# Side-chain requirements for a minibinder against a Methylobacterium protein

A surface that mixes aromatic rings, acidic groups and loop backbone poses a double problem: a binder must cover the nonpolar parts without leaving buried polar groups short of hydrogen bonds. The site examined here, on a Methylobacterium protein of unassigned function, was of this kind.

Target sequence: MAPSGPAAAICPHRFSRWAWSEGLRAGQTVALLVQDLGQAEAMRLGLVRLGLRVVCLDCAGRGQALADSLSQSDAALVVVDTNLADVYAGLMGRLASYPAVWWNGPGADYASLDLALAEQA

Starting minibinder, 82 residues: NSSNGDKISKEELREILEKAEAGDYKKAVEIAEEIVAGIDDQTARNVLNFARVVLAVSSINPSAYEKEAENFKEYVKKLIAQ

The predicted pose of the binder on its target:
């Protein structure tokens, strides 16, 4: 029995609506730093429906290699798991440009995907 | 009055830096958001998105905040110095 808080199920249709509302349009790239494979797949499906390119970043990647991967993607927006916040923060100062960041999971008071997706009903 | 009106000015960067030095990243983000809403400038977007990471880290993992706040202030100081 797992009585703890809910695992956030990602609805691809709601994710698509959120992405569109954020101004993302076909041909742009979204990067994902998301550990849960089910969530990442649902996000990818929602994004590809809009014609967006998706780059799945290596969650075990090191700072230099991860920063290079993100820079090479030319992502307009990156989704980052809150439990990987330190990993992402380690890239600051190493990027050619800084994509908008949206946080997946608990603990974010700002740019929270959980809250934003709830509003897409 | 800024030269080339479509770019973040040094005065605006100093205002953001003042808030960052005071530890007020919520206000630093608010200032940067207003600037980005009014101009199409990659430097302004970079400042905004970096400040947003510092703000987010302050709540998600406060122990990392000091390092990232220092990195942000150095970033903005370099922009002012250009």

Every statement about binding was inferred from computed structures, and nothing was measured. The starting design met the target mainly through its third helix. In each round, one swap was made in the best design so far, called the reference, and judged against it.

## 1. A56E

A56E left predicted affinity about the same and was not kept. In binder helix 3, Ala56 had rested against target Trp103. Glutamate hydrogen-bonded to that residue and reached target Tyr110, while binder Ser59 engaged target Asp109. Binder Arg52 lost its packing against Tyr110, however, which may have offset these gains.

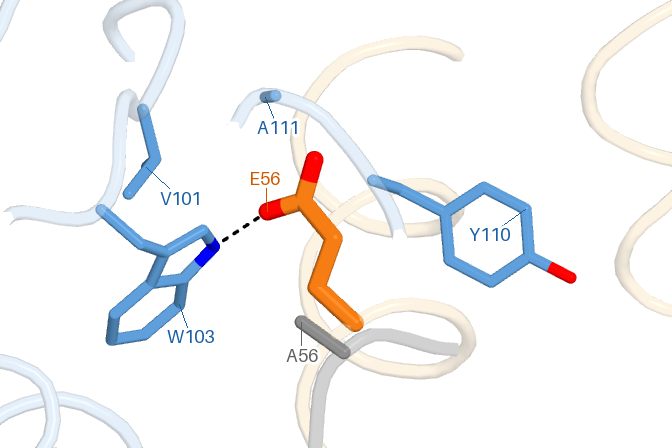
A56E, with the old side chain in gray, the new one in orange, and target Val101, Trp103, Tyr110 and Ala111 in blue. Here and below, any dashes link polar atoms that lie close in one sampled model; some don't hold up in repeat predictions, and the text doesn't count them.

## 2. L55Y

L55Y was expected to enhance affinity, and the variant became the reference. Leu55, in binder helix 3, had only grazed target Tyr110, whereas tyrosine packed against it. The longer, aromatic side chain probably covered ring surface that leucine could scarcely reach.

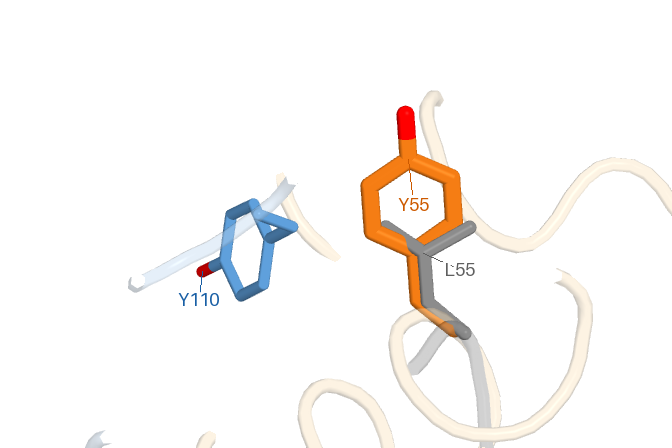
L55Y beside target Tyr110.

## 3. N71A

The calculation was essentially indifferent to N71A, and the reference stood. Neither asparagine nor alanine held a persistent target contact from this position in binder helix 4, so shortening the side chain apparently cost little at this stage.

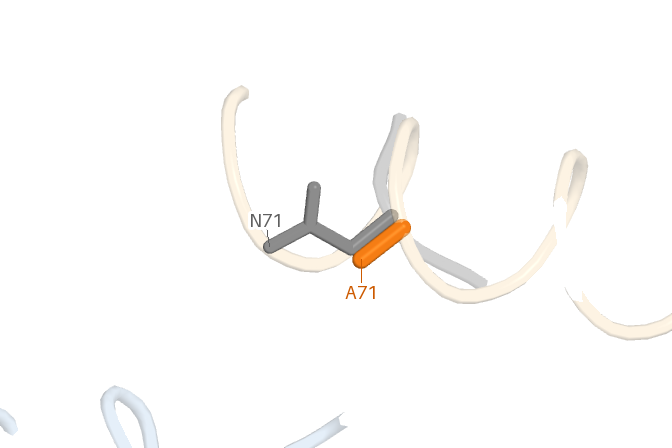
N71A, with no target residue near enough to be drawn.

## 4. N46L

N46L was predicted to destabilize the complex greatly and was discarded. Asn46, in binder helix 3, had both packed against target Tyr98 and hydrogen-bonded to its backbone. Leucine touched target Ser97 and Tyr98 but could not supply that bond, plausibly leaving a backbone group without a partner. The bond from binder Ser59 to target Asp109 also disappeared.

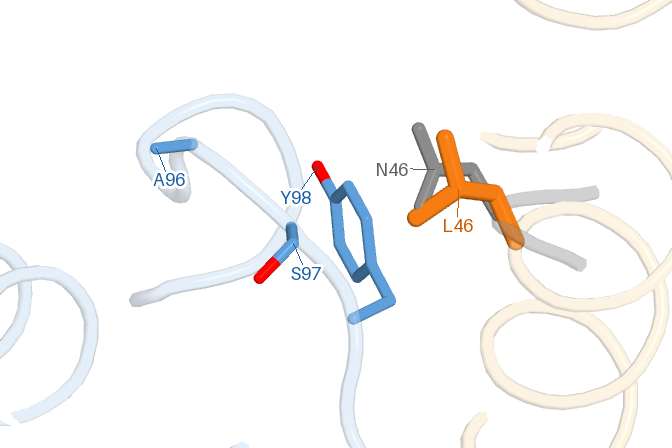
N46L with target Ala96, Ser97 and Tyr98.

## 5. I60Y

The I60Y variant was expected to be a weaker binder and was set aside. At the end of binder helix 3, Ile60 had nestled among target Thr82, Ala85, Trp103 and Ala108. Tyrosine added hydrogen bonds to the backbone of target Asp109 and Tyr110, but lost Ala85, and binder Ser59 lost its bond to Asp109. The ring may have fitted less well than a compact aliphatic group.

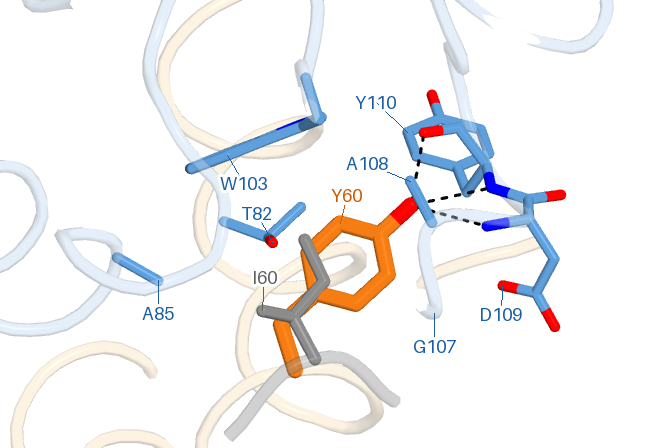
I60Y among target Thr82, Ala85, Trp103 and Gly107 to Tyr110.

## 6. R52K

The calculation strongly disfavored R52K, so arginine stayed. From binder helix 3, Arg52 had lain against target Tyr110 and hydrogen-bonded to it, while lysine preserved only the packing. New bonds from binder Glu33 to Tyr110 and binder Asn61 to target Asp86 did not compensate. Since charge was conserved, the flat, hydrogen-bonding guanidinium group was probably what mattered.

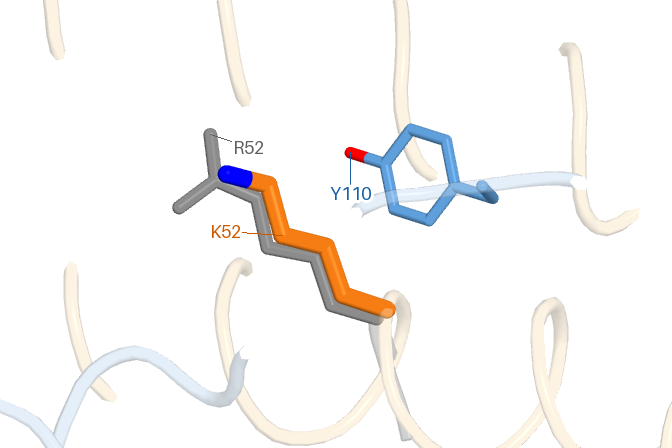
R52K next to target Tyr110.

## 7. A56R

A56R was inferior by the score and was dropped. Arginine retained alanine's contact with target Trp103 and extended to Ala108 and the Gly107 backbone. Despite small packing gains elsewhere, binder Ile60 lost target Thr82 and Trp103, and binder Ser59 lost its bond to target Asp109. Glutamate had been tolerated here, suggesting that arginine's greater length or opposite charge disturbed its neighbors.

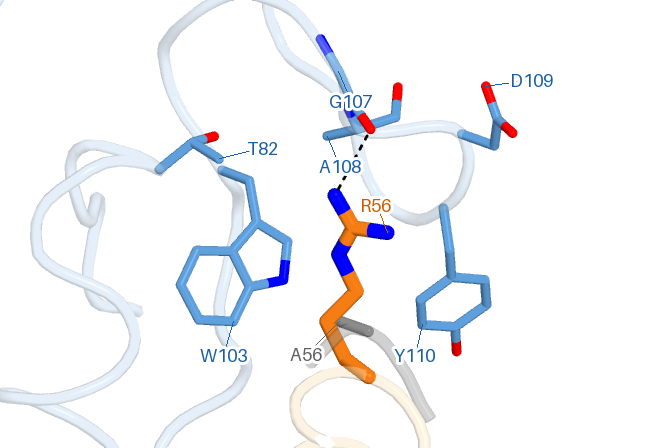
A56R with target Thr82, Trp103 and Gly107 to Tyr110.

## 8. N49F

N49F was expected to reduce affinity sharply and was rejected. Asn49, in binder helix 3, had hydrogen-bonded to the backbone of target Tyr98 while touching Tyr98 and Pro99. Phenylalanine extended this packing to Ala100, and binder Gln42 bonded to target Ser97, but the missing backbone bond seemingly outweighed both.

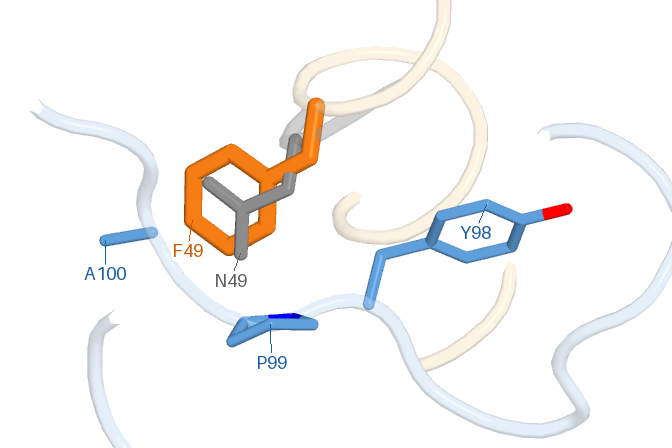
N49F against target Tyr98, Pro99 and Ala100.

## 9. V29Q

V29Q was disfavored by the calculation and went no further. Val29, in binder helix 2, had brushed target Tyr110. Glutamine made no lasting target contact, and the bond between binder Ser59 and target Asp109 was lost. These small changes did not clearly explain the outcome.

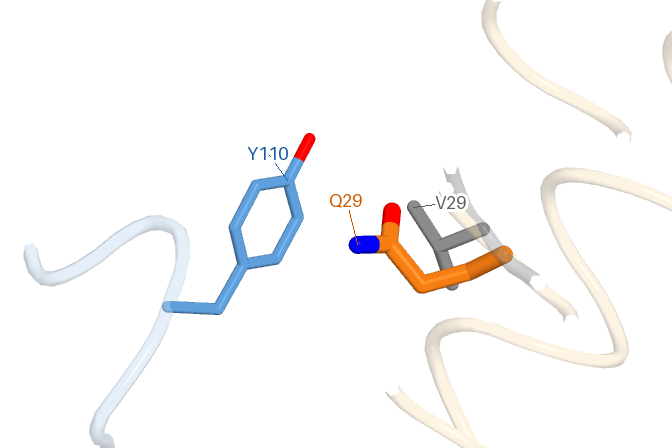
V29Q near target Tyr110.

## 10. V53L

Predicted to destabilize the complex, V53L was not adopted. Val53, midway along binder helix 3, had sat against target Tyr88 and Met92. Leucine kept both and added Ala89, so the contacts offered no evident reason for the decline.

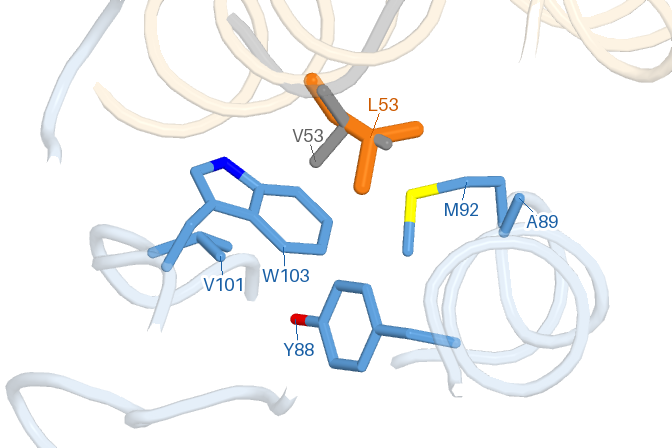
V53L with target Tyr88, Ala89, Met92, Val101 and Trp103.

## 11. N61S

The N61S variant was expected to be a stronger binder and replaced the reference. In the loop after binder helix 3, Asn61 had made only marginal contact with target Asp86 in the outgoing reference. Serine formed a hydrogen bond to it, perhaps because the shorter side chain placed its donor at a better distance from the carboxylate.

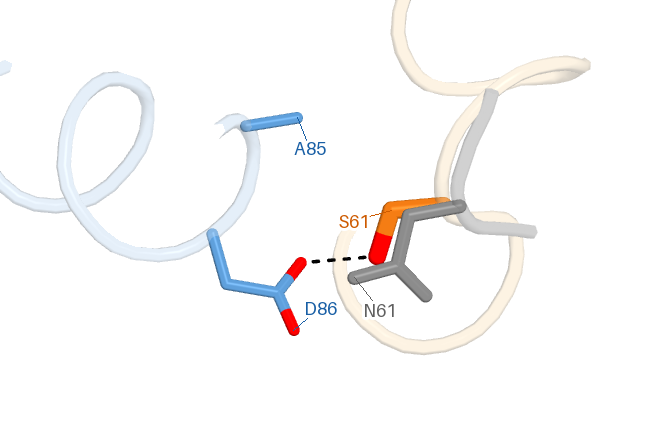
N61S beside target Ala85 and Asp86.

## 12. N49Y

N49Y was inferior by the score, and binder Asn49 remained. Like phenylalanine, tyrosine lay across target Tyr98, Pro99 and Ala100 without bonding to the Tyr98 backbone. Both aromatic swaps thus pointed to a preference for the small amide, whose role a distant ring hydroxyl apparently could not fill.

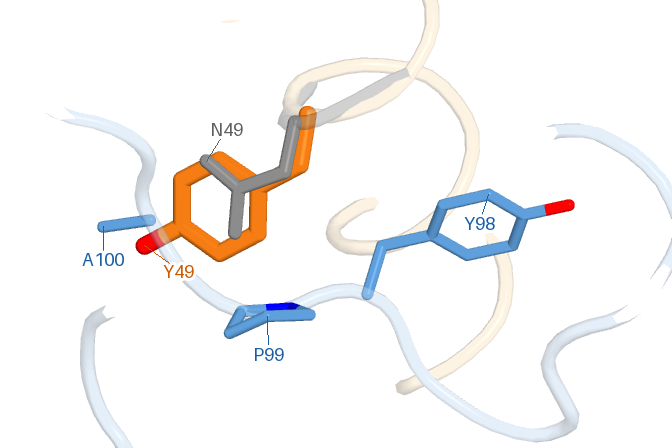
N49Y against target Tyr98, Pro99 and Ala100.

## 13. Y55A

A large reduction in affinity was expected from Y55A, which was discarded. Binder Tyr55 had packed against target Tyr110, and alanine had no consistent contact. The predicted preference for tyrosine over both leucine and alanine suggested that reaching this ring was valuable.

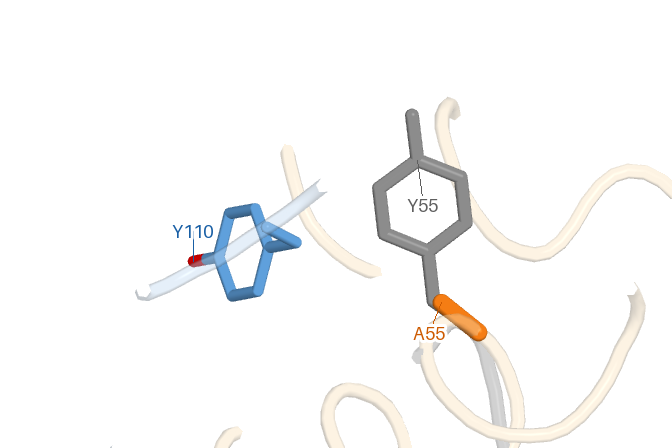
Y55A near target Tyr110.

## 14. V53L

Repeated in the reference carrying Ser61, V53L was about level by the score and was not kept. Leucine preserved valine's contacts with target Tyr88 and Met92, this time adding Trp103, while binder Ser59 gained packing against target Asp109. The effect of the extra bulk may have depended on context, but neither round favored it.

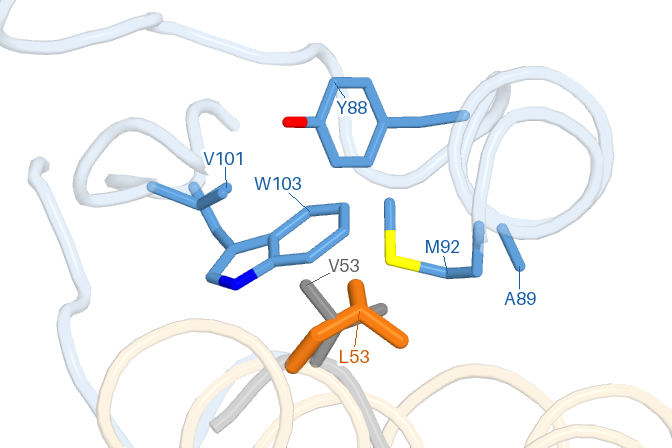
V53L among target Tyr88, Ala89, Met92, Val101 and Trp103.

## 15. E68A

E68A was predicted to stabilize the complex and was carried forward. Glu68, in binder helix 4, had pressed against target Ala89 and Met92, which alanine only skimmed. Binder Val53 and Ala56 gained packing against target Val101 and Tyr110, respectively, and binder Ser63 bonded to target Asp86, although binder Ile60 lost target Ala85. Removing a carboxylate from nonpolar surroundings may have lowered the cost of shedding water and let the helices settle.

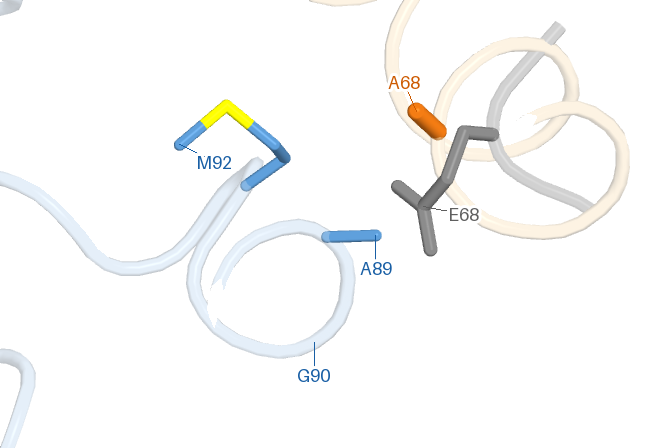
E68A with target Ala89, Gly90 and Met92.

## 16. A64R

The calculation disfavored A64R, so alanine was retained. Ala64, in binder helix 4, had packed against target Ala85 and Asp86, with its backbone hydrogen-bonded to Asp86. Arginine touched Asp86 and Ala89 but lacked that bond. Binder helix 3 gained contacts around target Gly93, Ser97 and Ala100 while losing others at Trp103, Gly107 and Tyr110, as though the bulky side chain had tilted the binder.

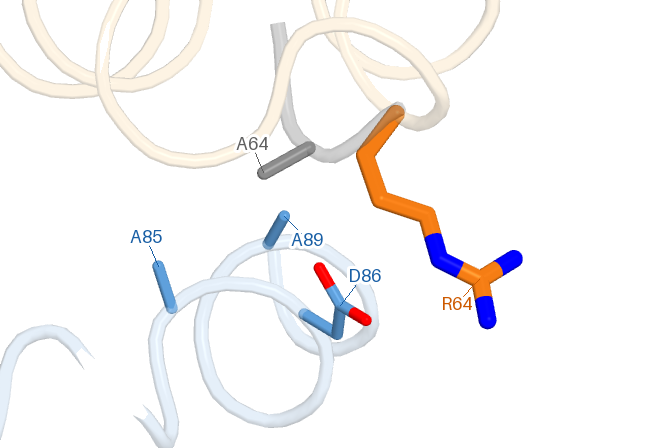
A64R beside target Ala85, Asp86 and Ala89.

## 17. I60L

Expected affinity hardly moved with I60L, and binder Ile60 stayed. Leucine kept target Thr82 and Trp103 and exchanged Ala108 for Ala85 and Gly107. This patch seemed to accept an aliphatic isomer more readily than it had accepted tyrosine.

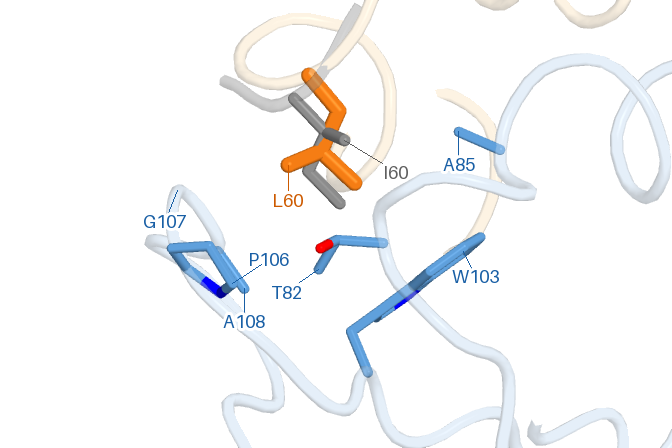
I60L among target Thr82, Ala85, Trp103 and Pro106 to Ala108.

## 18. S63Y

S63Y was neither favored nor disfavored by the calculation, leaving the reference unchanged. Early in binder helix 4, tyrosine replaced serine's hydrogen bond to target Asp86 with packing, and binder Ala64 lost its hold on Asp86. The ring's contact may have roughly balanced those losses.

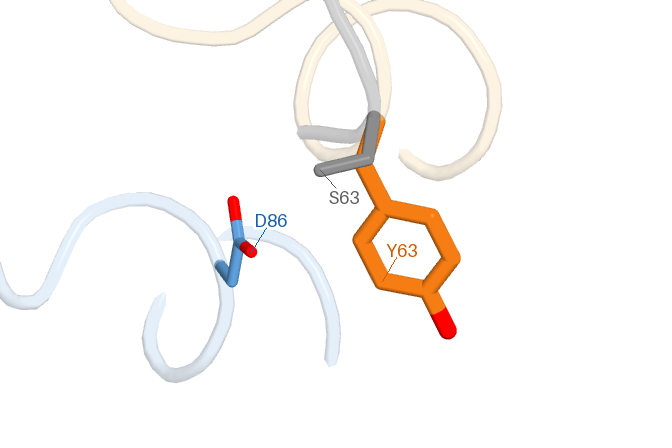
S63Y next to target Asp86.

## 19. S59H

S59H made little difference to the predicted stability of the complex and was not adopted. Ser59, in binder helix 3, had bonded to the backbone of target Gly107 and Asp109 and packed against Asp109. Histidine both bonded to and touched Asp109, apparently an adequate substitute. Binder Phe50 gained target Gly93, while binder Ala56 lost target Tyr110.

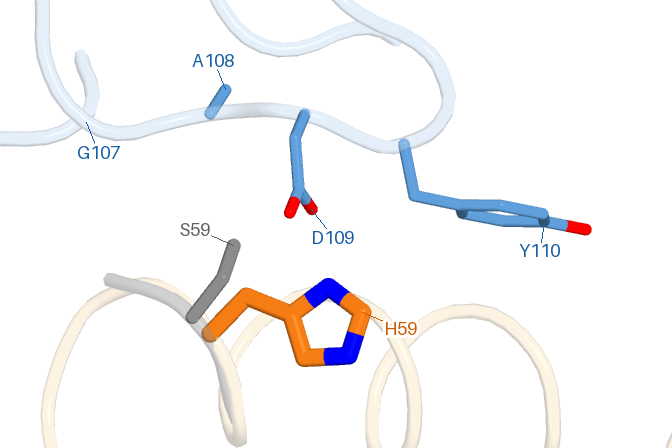
S59H with target Gly107, Ala108, Asp109 and Tyr110.

## The resulting design and the preferences of the site

The best design, L55Y/N61S/E68A, was expected to be a far stronger binder than the start, and its interface was predicted with confidence.

Final sequence: NSSNGDKISKEELREILEKAEAGDYKKAVEIAEEIVAGIDDQTARNVLNFARVVYAVSSISPSAYEKAAENFKEYVKKLIAQ

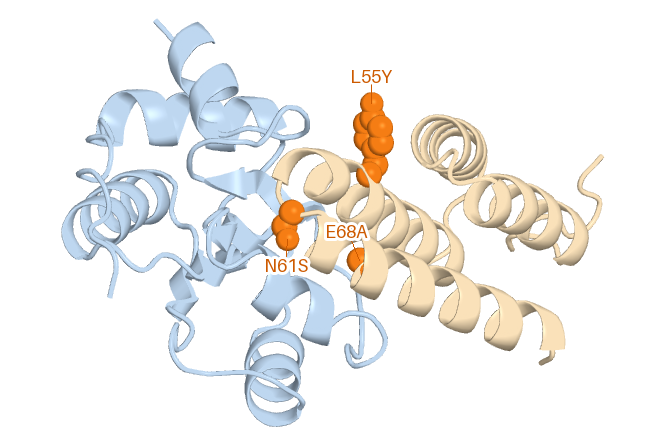
The final complex, with the target in pale blue, the binder in pale orange and the side chains that differ from the start as orange spheres.

The predictions favored an interface carried by binder helix 3. At one end, they preferred Asn46 and Asn49, small amides that bonded to the backbone of target Tyr98. Target Tyr110 was best served by the guanidinium of binder Arg52 and the ring of binder Tyr55. Against the nonpolar surface around target Tyr88, Met92 and Trp103, compact side chains sufficed: valine at binder position 53, alanine at 56, and isoleucine or leucine at 60.

Beyond that helix, the predictions favored small residues, with binder Ser61 and Ala64 at target Asp86, and binder Ala68 facing target Ala89 and Met92. Binder positions 59, 63 and 71 each tolerated the one alternative tried. The calculation argued against replacing the backbone-binding amides with hydrophobic or aromatic groups, substituting lysine at binder position 52 or glutamine at 29, and truncating Tyr55. It also disfavored arginine at 56 or 64 and tyrosine at 60, even though each made new contacts.